# Fitting a helical minibinder to a biotin/lipoyl-binding protein

The starting design is a helical minibinder of 69 residues with no reliably predicted position on its target, a biotin/lipoyl-binding protein from Pseudomonadota. Every structure and binding effect described here is inferred by computation, and none has been measured.

Target sequence: MSFEIRIPGLGAGMSEGKLVAWHVKDGAAVREGDLLYTLESEKTAQDVDAPADGVLKIIGVEEEIYPVGELIGTIG

Starting design: SSSVANYFYNFFVNNAYFFYRLLKTKSGRKIYRPIRKIFVKVLGKKGMRKAAKAALKKAKKKAKKLAKQ

Here is the predicted structure of the unmutated complex.
């Protein structure tokens, strides 16, 4: 079973975000609550934590923008 | 892939620093957004991911080189 990591809809009117940085390397093990990536919206940057234990597979490219709901990684 | 896809891929990567700089500001991202949609249509999600990875690597190399001057 794997967890999909998708750009979250954080706040009213948010339609996209910039994936600023991954804080875990592709293929590394994570635990629930570990700092996973930073997301920048129109006005704020937010750190996003790992939702589960597992091995991170990175799909999203740093500095790129993605719409809300876009798959940017998995934890399996 | 088609010759059109190759053209779009090469255009994006050859202009990597320009797109990199657009993504740094809110105003630049507004300009970039519709351009990205066209590239995704032509390249597909996988193709755009490959182009974005190659472009980011090239742009960061150029940015580092310019910072030393």
């Amino acid at each position: 079973m794997s967890f999909e990591i998708r750009i979250p809809g954080l706040g009213a009117g948010m339609s996209e975000g910039k994936l600023v940085a991954w804080h875990v390397k592709d293929g590394a093990a994570v635990r629930e609550g570990d700092l996973l990536y930073t997301l920048e919206s129109e006005k704020t940057a937010q750190d996003v934590d790992a939702p589960a234990d597992g091995v991170l597979k990175i799909i999203g490219v740093e500095e790129e923008i993605y719409p809300v709901g876009e798959l940017i990684g998995t934890i399996g | 892939s088609s010759s059109v896809a190759n053209y779009f891929y090469n255009f994006f990567v050859n202009n990597a620093y320009f797109f990199y700089r657009l993504l740094k500001t809110k105003s630049g991202r507004k300009i970039y957004r519709p351009i990205r949609k066209i590239f995704v249509k032509v390249l597909g999600k996988k193709g755009m991911r490959k182009a974005a990875k190659a472009a980011l690597k090239k742009a960061k190399k150029k940015a580092k080189k310019l910072a030393k001057q």

Each new design is made from, and compared with, the best one so far, called the parent.

## The faces of helices 2 and 3

What does R36F, in the binder's second helix, do? The modelled interface deteriorates. A positive charge gives way to an aromatic ring, but neither version has a dependable placement, so contacts cannot explain the difference.

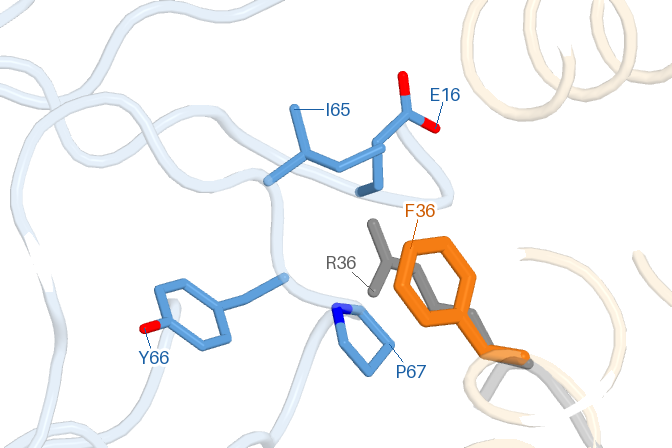
R36F near target E16, I65, Y66 and P67, with the old binder laid onto the new pose, the old side chain gray, the new one orange and target residues blue. Only one of the repeated predictions is pictured each time, with dashes for its possible hydrogen bonds; only those that persist from model to model count as bonds in the text.

How do R33F, K45Y and A52I fare together? The modelled interface improves, and this design becomes the parent. The binder now has a defined position: its F33, on helix 2, rests against target E16, I65, Y66 and P67. On helix 3, Y45 meets target I59 and L71, while I52 meets target V61 and E64. Covering these exposed hydrophobic patches probably helps, though no single substitution can take the credit.

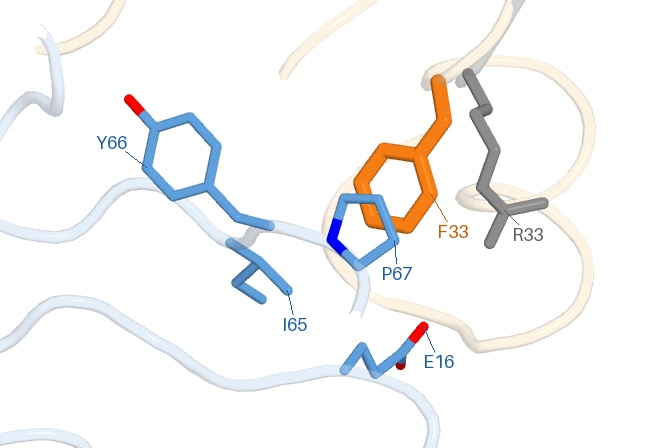
R33F beside target E16, I65, Y66 and P67, with the old binder laid onto the new pose.

What follows from Y32F, R36M and R49Q? The modelled interface deteriorates sharply, and the placement becomes uncertain. In the parent, Y32 hydrogen-bonds to target E64, and R49 lies against target I58 and V61. Binder R36 forms salt bridges with target E64 and E70, leans on Y66 and hydrogen-bonds to the backbone of I65. Phenylalanine lacks the hydroxyl and methionine the charge, so losing this polar network is a likely cause.

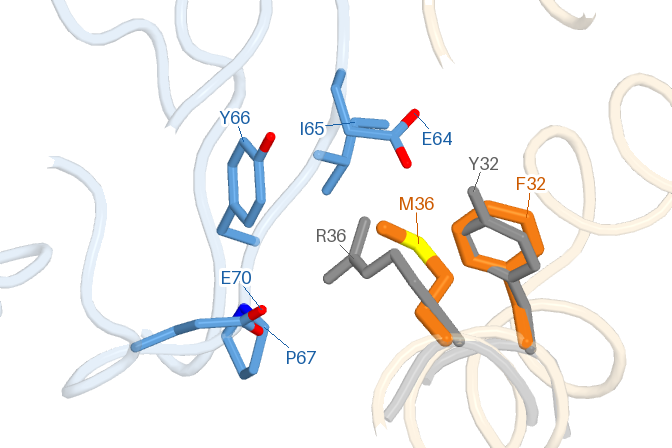
R36M and Y32F laid onto the parent's pose, near target E64, I65, Y66 and E70.

Does K53L, on helix 3, make a difference? The modelled interface is essentially unchanged, and the parent stays. Lysine and leucine both touch target V61, suggesting that lysine's hydrocarbon stem already supplies what this contact needs.

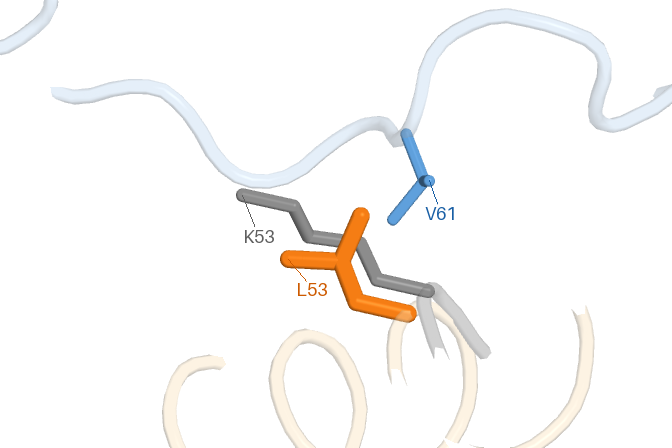
K53L beside target V61.

What about Y45F, I52E and L56N along the same helix? The modelled interface deteriorates badly, leaving no trustworthy pose. The parent's Y45 touches target I59 and L71, and its L56 touches target E63. I52E is a plausible culprit, since it would put a negative charge beside the target's hydrophobic V61 and acidic E64, but its effect is not isolated.

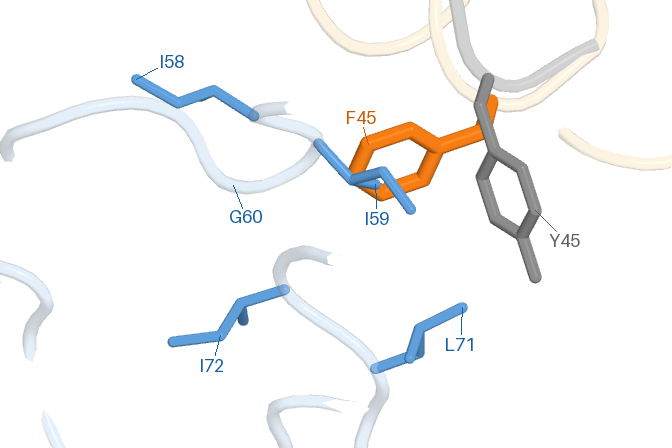
Y45F laid onto the parent's pose, near target I58, I59 and L71.

## Around target E16, I65 and Y66

What happens with R29M on helix 2? The modelled interface improves, and methionine is carried forward. Like arginine, it lies against target E16 and I65. It gives up the salt bridge to E16, but binder K26 now forms one. The two may divide the work well, with methionine covering the hydrophobic surface and lysine pairing with the charge.

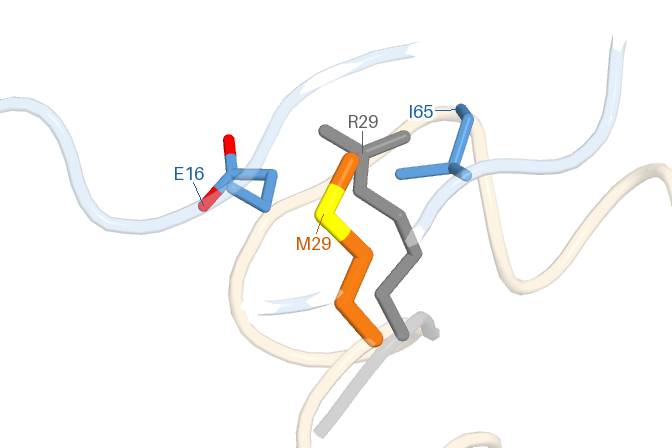
R29M beside target E16 and I65.

How does R36F behave in this parent? The modelled interface deteriorates steeply, and the binder loses its defined position. A phenyl ring might still lean on target Y66, but it cannot reproduce arginine's salt bridges to target E64 and E70 or its backbone hydrogen bond. This lone substitution suggests that those polar contacts matter.

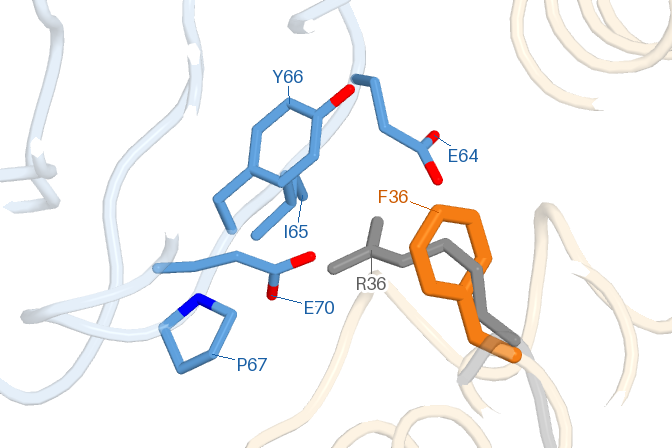
R36F laid onto the parent's pose, near target E64, I65, Y66 and E70.

And F33W, which exchanges one aromatic ring for another? There is a large deterioration in the modelled interface, with no dependable placement. Phenylalanine nestles among target E16, I65, Y66 and P67, where tryptophan's double ring may be too bulky.

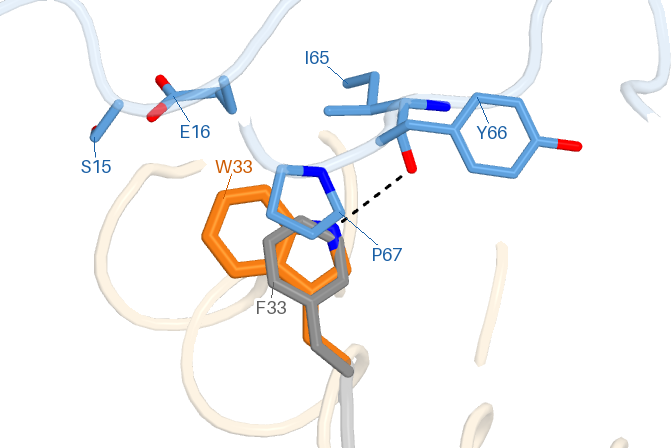
F33W with target E16, I65, Y66 and P67.

What does M29N do? Again the modelled interface deteriorates severely, and the pose is uncertain. Methionine and arginine both offer a long, flexible stem to target E16 and I65. Short, polar asparagine probably cannot cover the same surface.

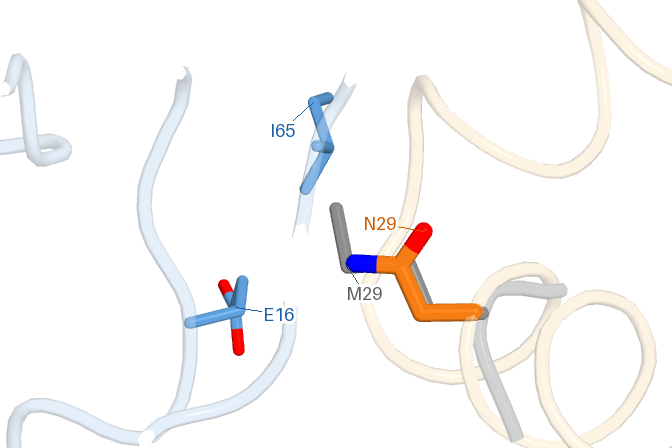
M29N laid onto the parent's pose, beside target E16 and I65.

How does the combination of M29E, I52Y and K53V turn out? The modelled interface deteriorates heavily, and no clear arrangement emerges. Glutamate could repel target E16, tyrosine could crowd the spot isoleucine fills against target V61 and E64, and valine has less reach toward V61 than lysine. Any of these may contribute.

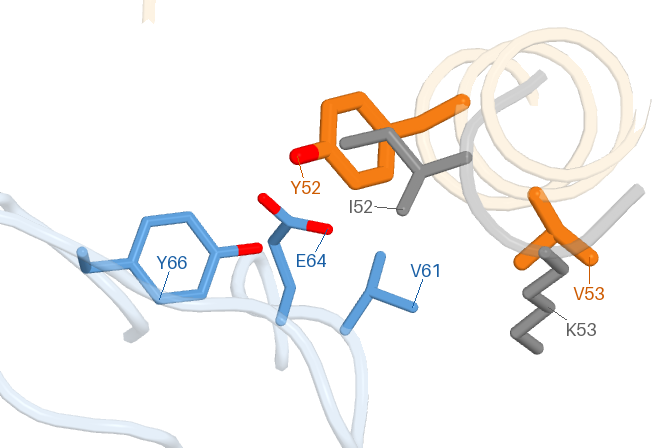
I52Y and K53V near target V61, E64 and Y66.

What comes of F33Y, which adds a hydroxyl? The modelled interface deteriorates drastically, and the binder is no longer reliably placed. Together with the tryptophan result, this suggests that the site by target I65, Y66 and P67 has little room beyond a phenyl ring. Burying a hydroxyl without a partner could add to the cost.

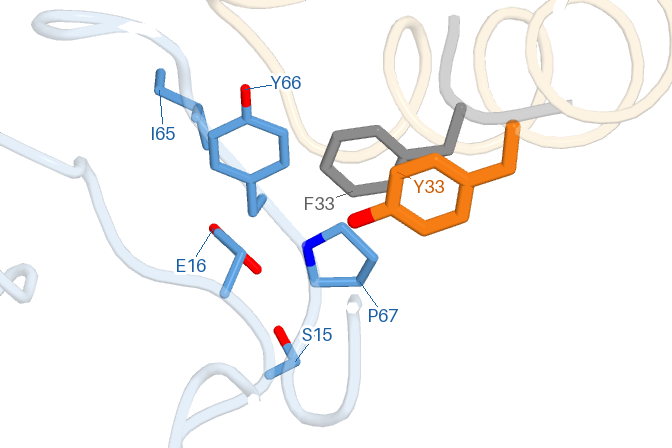
F33Y with target E16, I65, Y66 and P67.

## Helix 1 and the start of helix 2

What is the effect of L23K on helix 1? The modelled interface improves, making this the new parent. Leucine touches target I65, and lysine keeps that contact while adding a salt bridge to target E64. A hydrocarbon stem with a positive tip seems well suited to these adjacent hydrophobic and acidic residues.

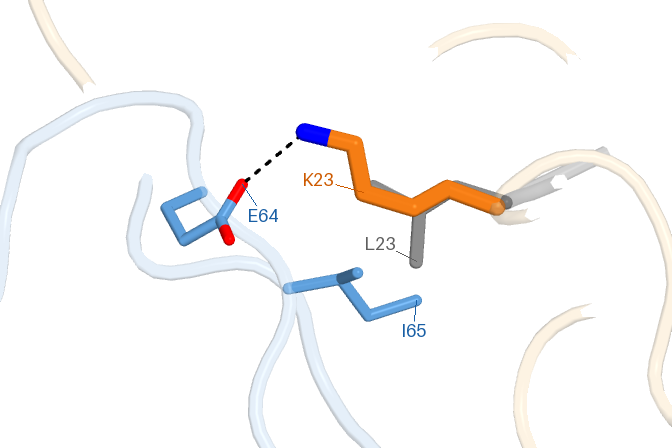
L23K beside target E64 and I65.

Where do A5K, S27A and M29R lead? The modelled interface holds about level, so none is kept. Binder positions 5 and 27 make no lasting target contact before or after. R29 regains its salt bridge to target E16, while binder K26 loses its own, along with a hydrogen bond to target S15, and binder L56 parts from target E64. The gains and losses may cancel in this combination.

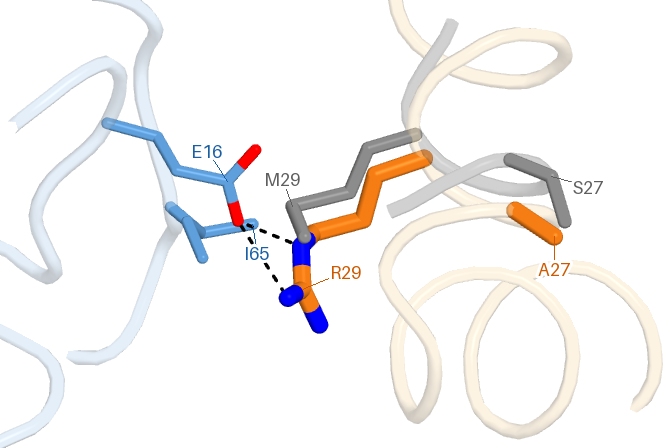
M29R and S27A with target E16 and I65.

## Along target I58 to E70

Does A54K on helix 3 matter? It leaves the modelled interface much as it was and is not adopted. Neither side chain steadily touches the target, which may explain the indifference. Binder R49 picks up a contact with target I58, to no evident benefit.

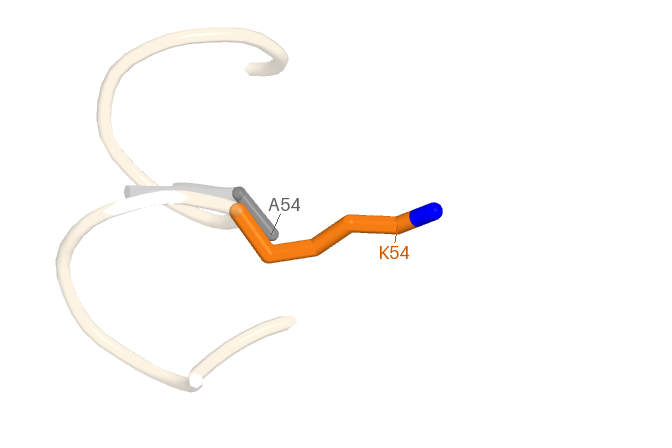
A54K, with no target residue close enough to be drawn.

What does R36F do now that binder K23 also pairs with target E64? The modelled interface again deteriorates sharply, with no settled pose. K23 apparently cannot stand in for an arginine that also reaches target E70, Y66 and the backbone of I65.

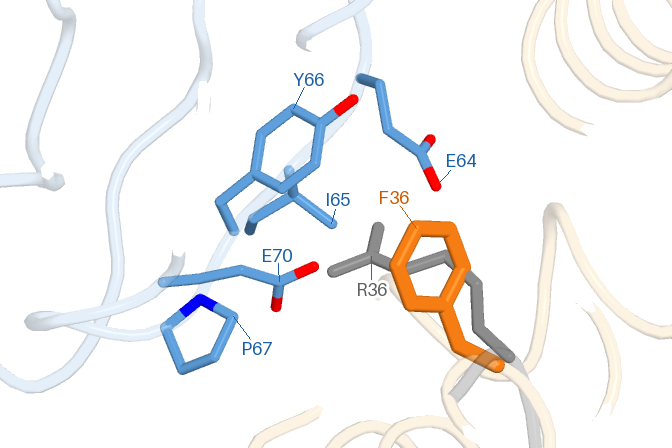
R36F laid onto the parent's pose, with target E64, I65, Y66 and E70.

How does the binder respond to R49A? The modelled interface stays about the same, and the parent is retained. Arginine rests on target I59 and V61, whereas alanine only grazes them, and binder L56 loses its contact with target E64. These particular contacts seem to contribute little.

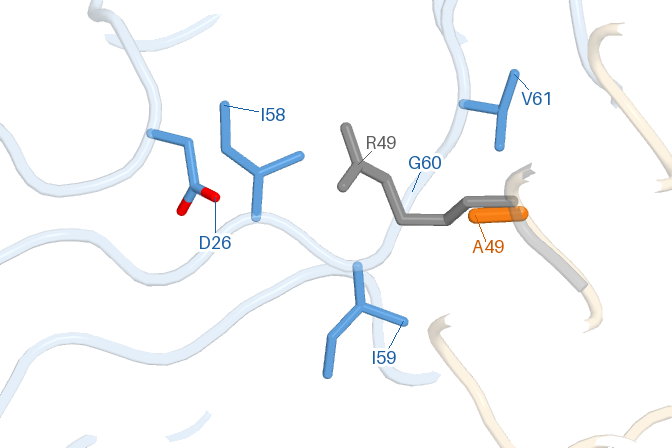
R49A near target I58, I59 and V61.

What do F33E, R36M and K60M do together? The modelled interface deteriorates greatly, and the placement becomes unreliable. Glutamate replaces the ring that covers target I65, Y66 and P67, and would bring a like charge near target E16. The methionines remove the salt bridges from binder R36 to target E64 and E70, and from binder K60 to target E63. Positions 33 and 36 are each sensitive alone, so the share due to K60M is unknown.

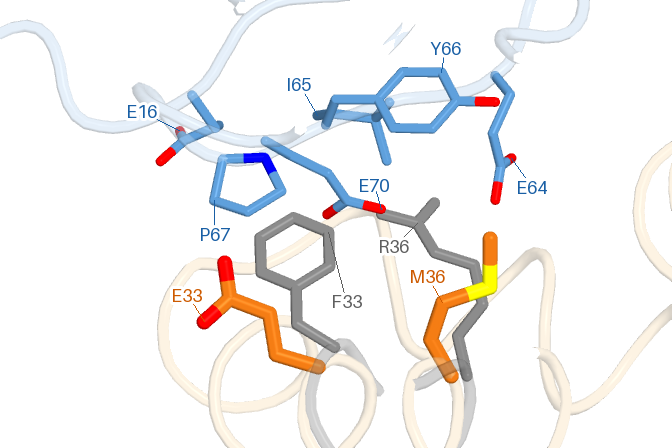
R36M and F33E laid onto the parent's pose, near target E16, E64, I65, Y66 and E70.

## What this target wants from a binder

The best design carries L23K, R29M, R33F, K45Y and A52I. Its modelled interface improves greatly on the start and is predicted with confidence.

Final design: SSSVANYFYNFFVNNAYFFYRLKKTKSGMKIYFPIRKIFVKVLGYKGMRKAIKAALKKAKKKAKKLAKQ

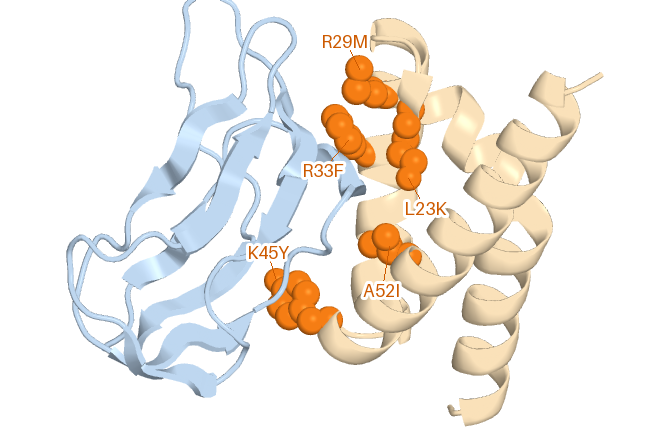
The whole final complex, with the target pale blue, the binder pale orange and side chains that differ from the start shown as orange spheres.

The predictions favor covering the target's exposed hydrophobic residues while pairing positive charges with the glutamates around them. The evidence is clearest on binder helix 2: phenylalanine at 33 against target I65, Y66 and P67, arginine at 36 bridging target E64 and E70, and a long side chain, preferably methionine, at 29. On helix 1, lysine at 23 serves both target E64 and I65.

Binder K26, Y32 and K60 add polar contacts, while Y45, I52 and L56 extend the packing along helix 3, though none of these is tested alone. Binder positions 49, 53 and 54 tolerate the single substitutions tried.

The predictions argue against enlarging the ring at binder position 33, removing the arginine at 36 or placing a short polar residue at 29. More tentatively, since these changes come only in combination, they also disfavor adding glutamates that face this already acidic surface.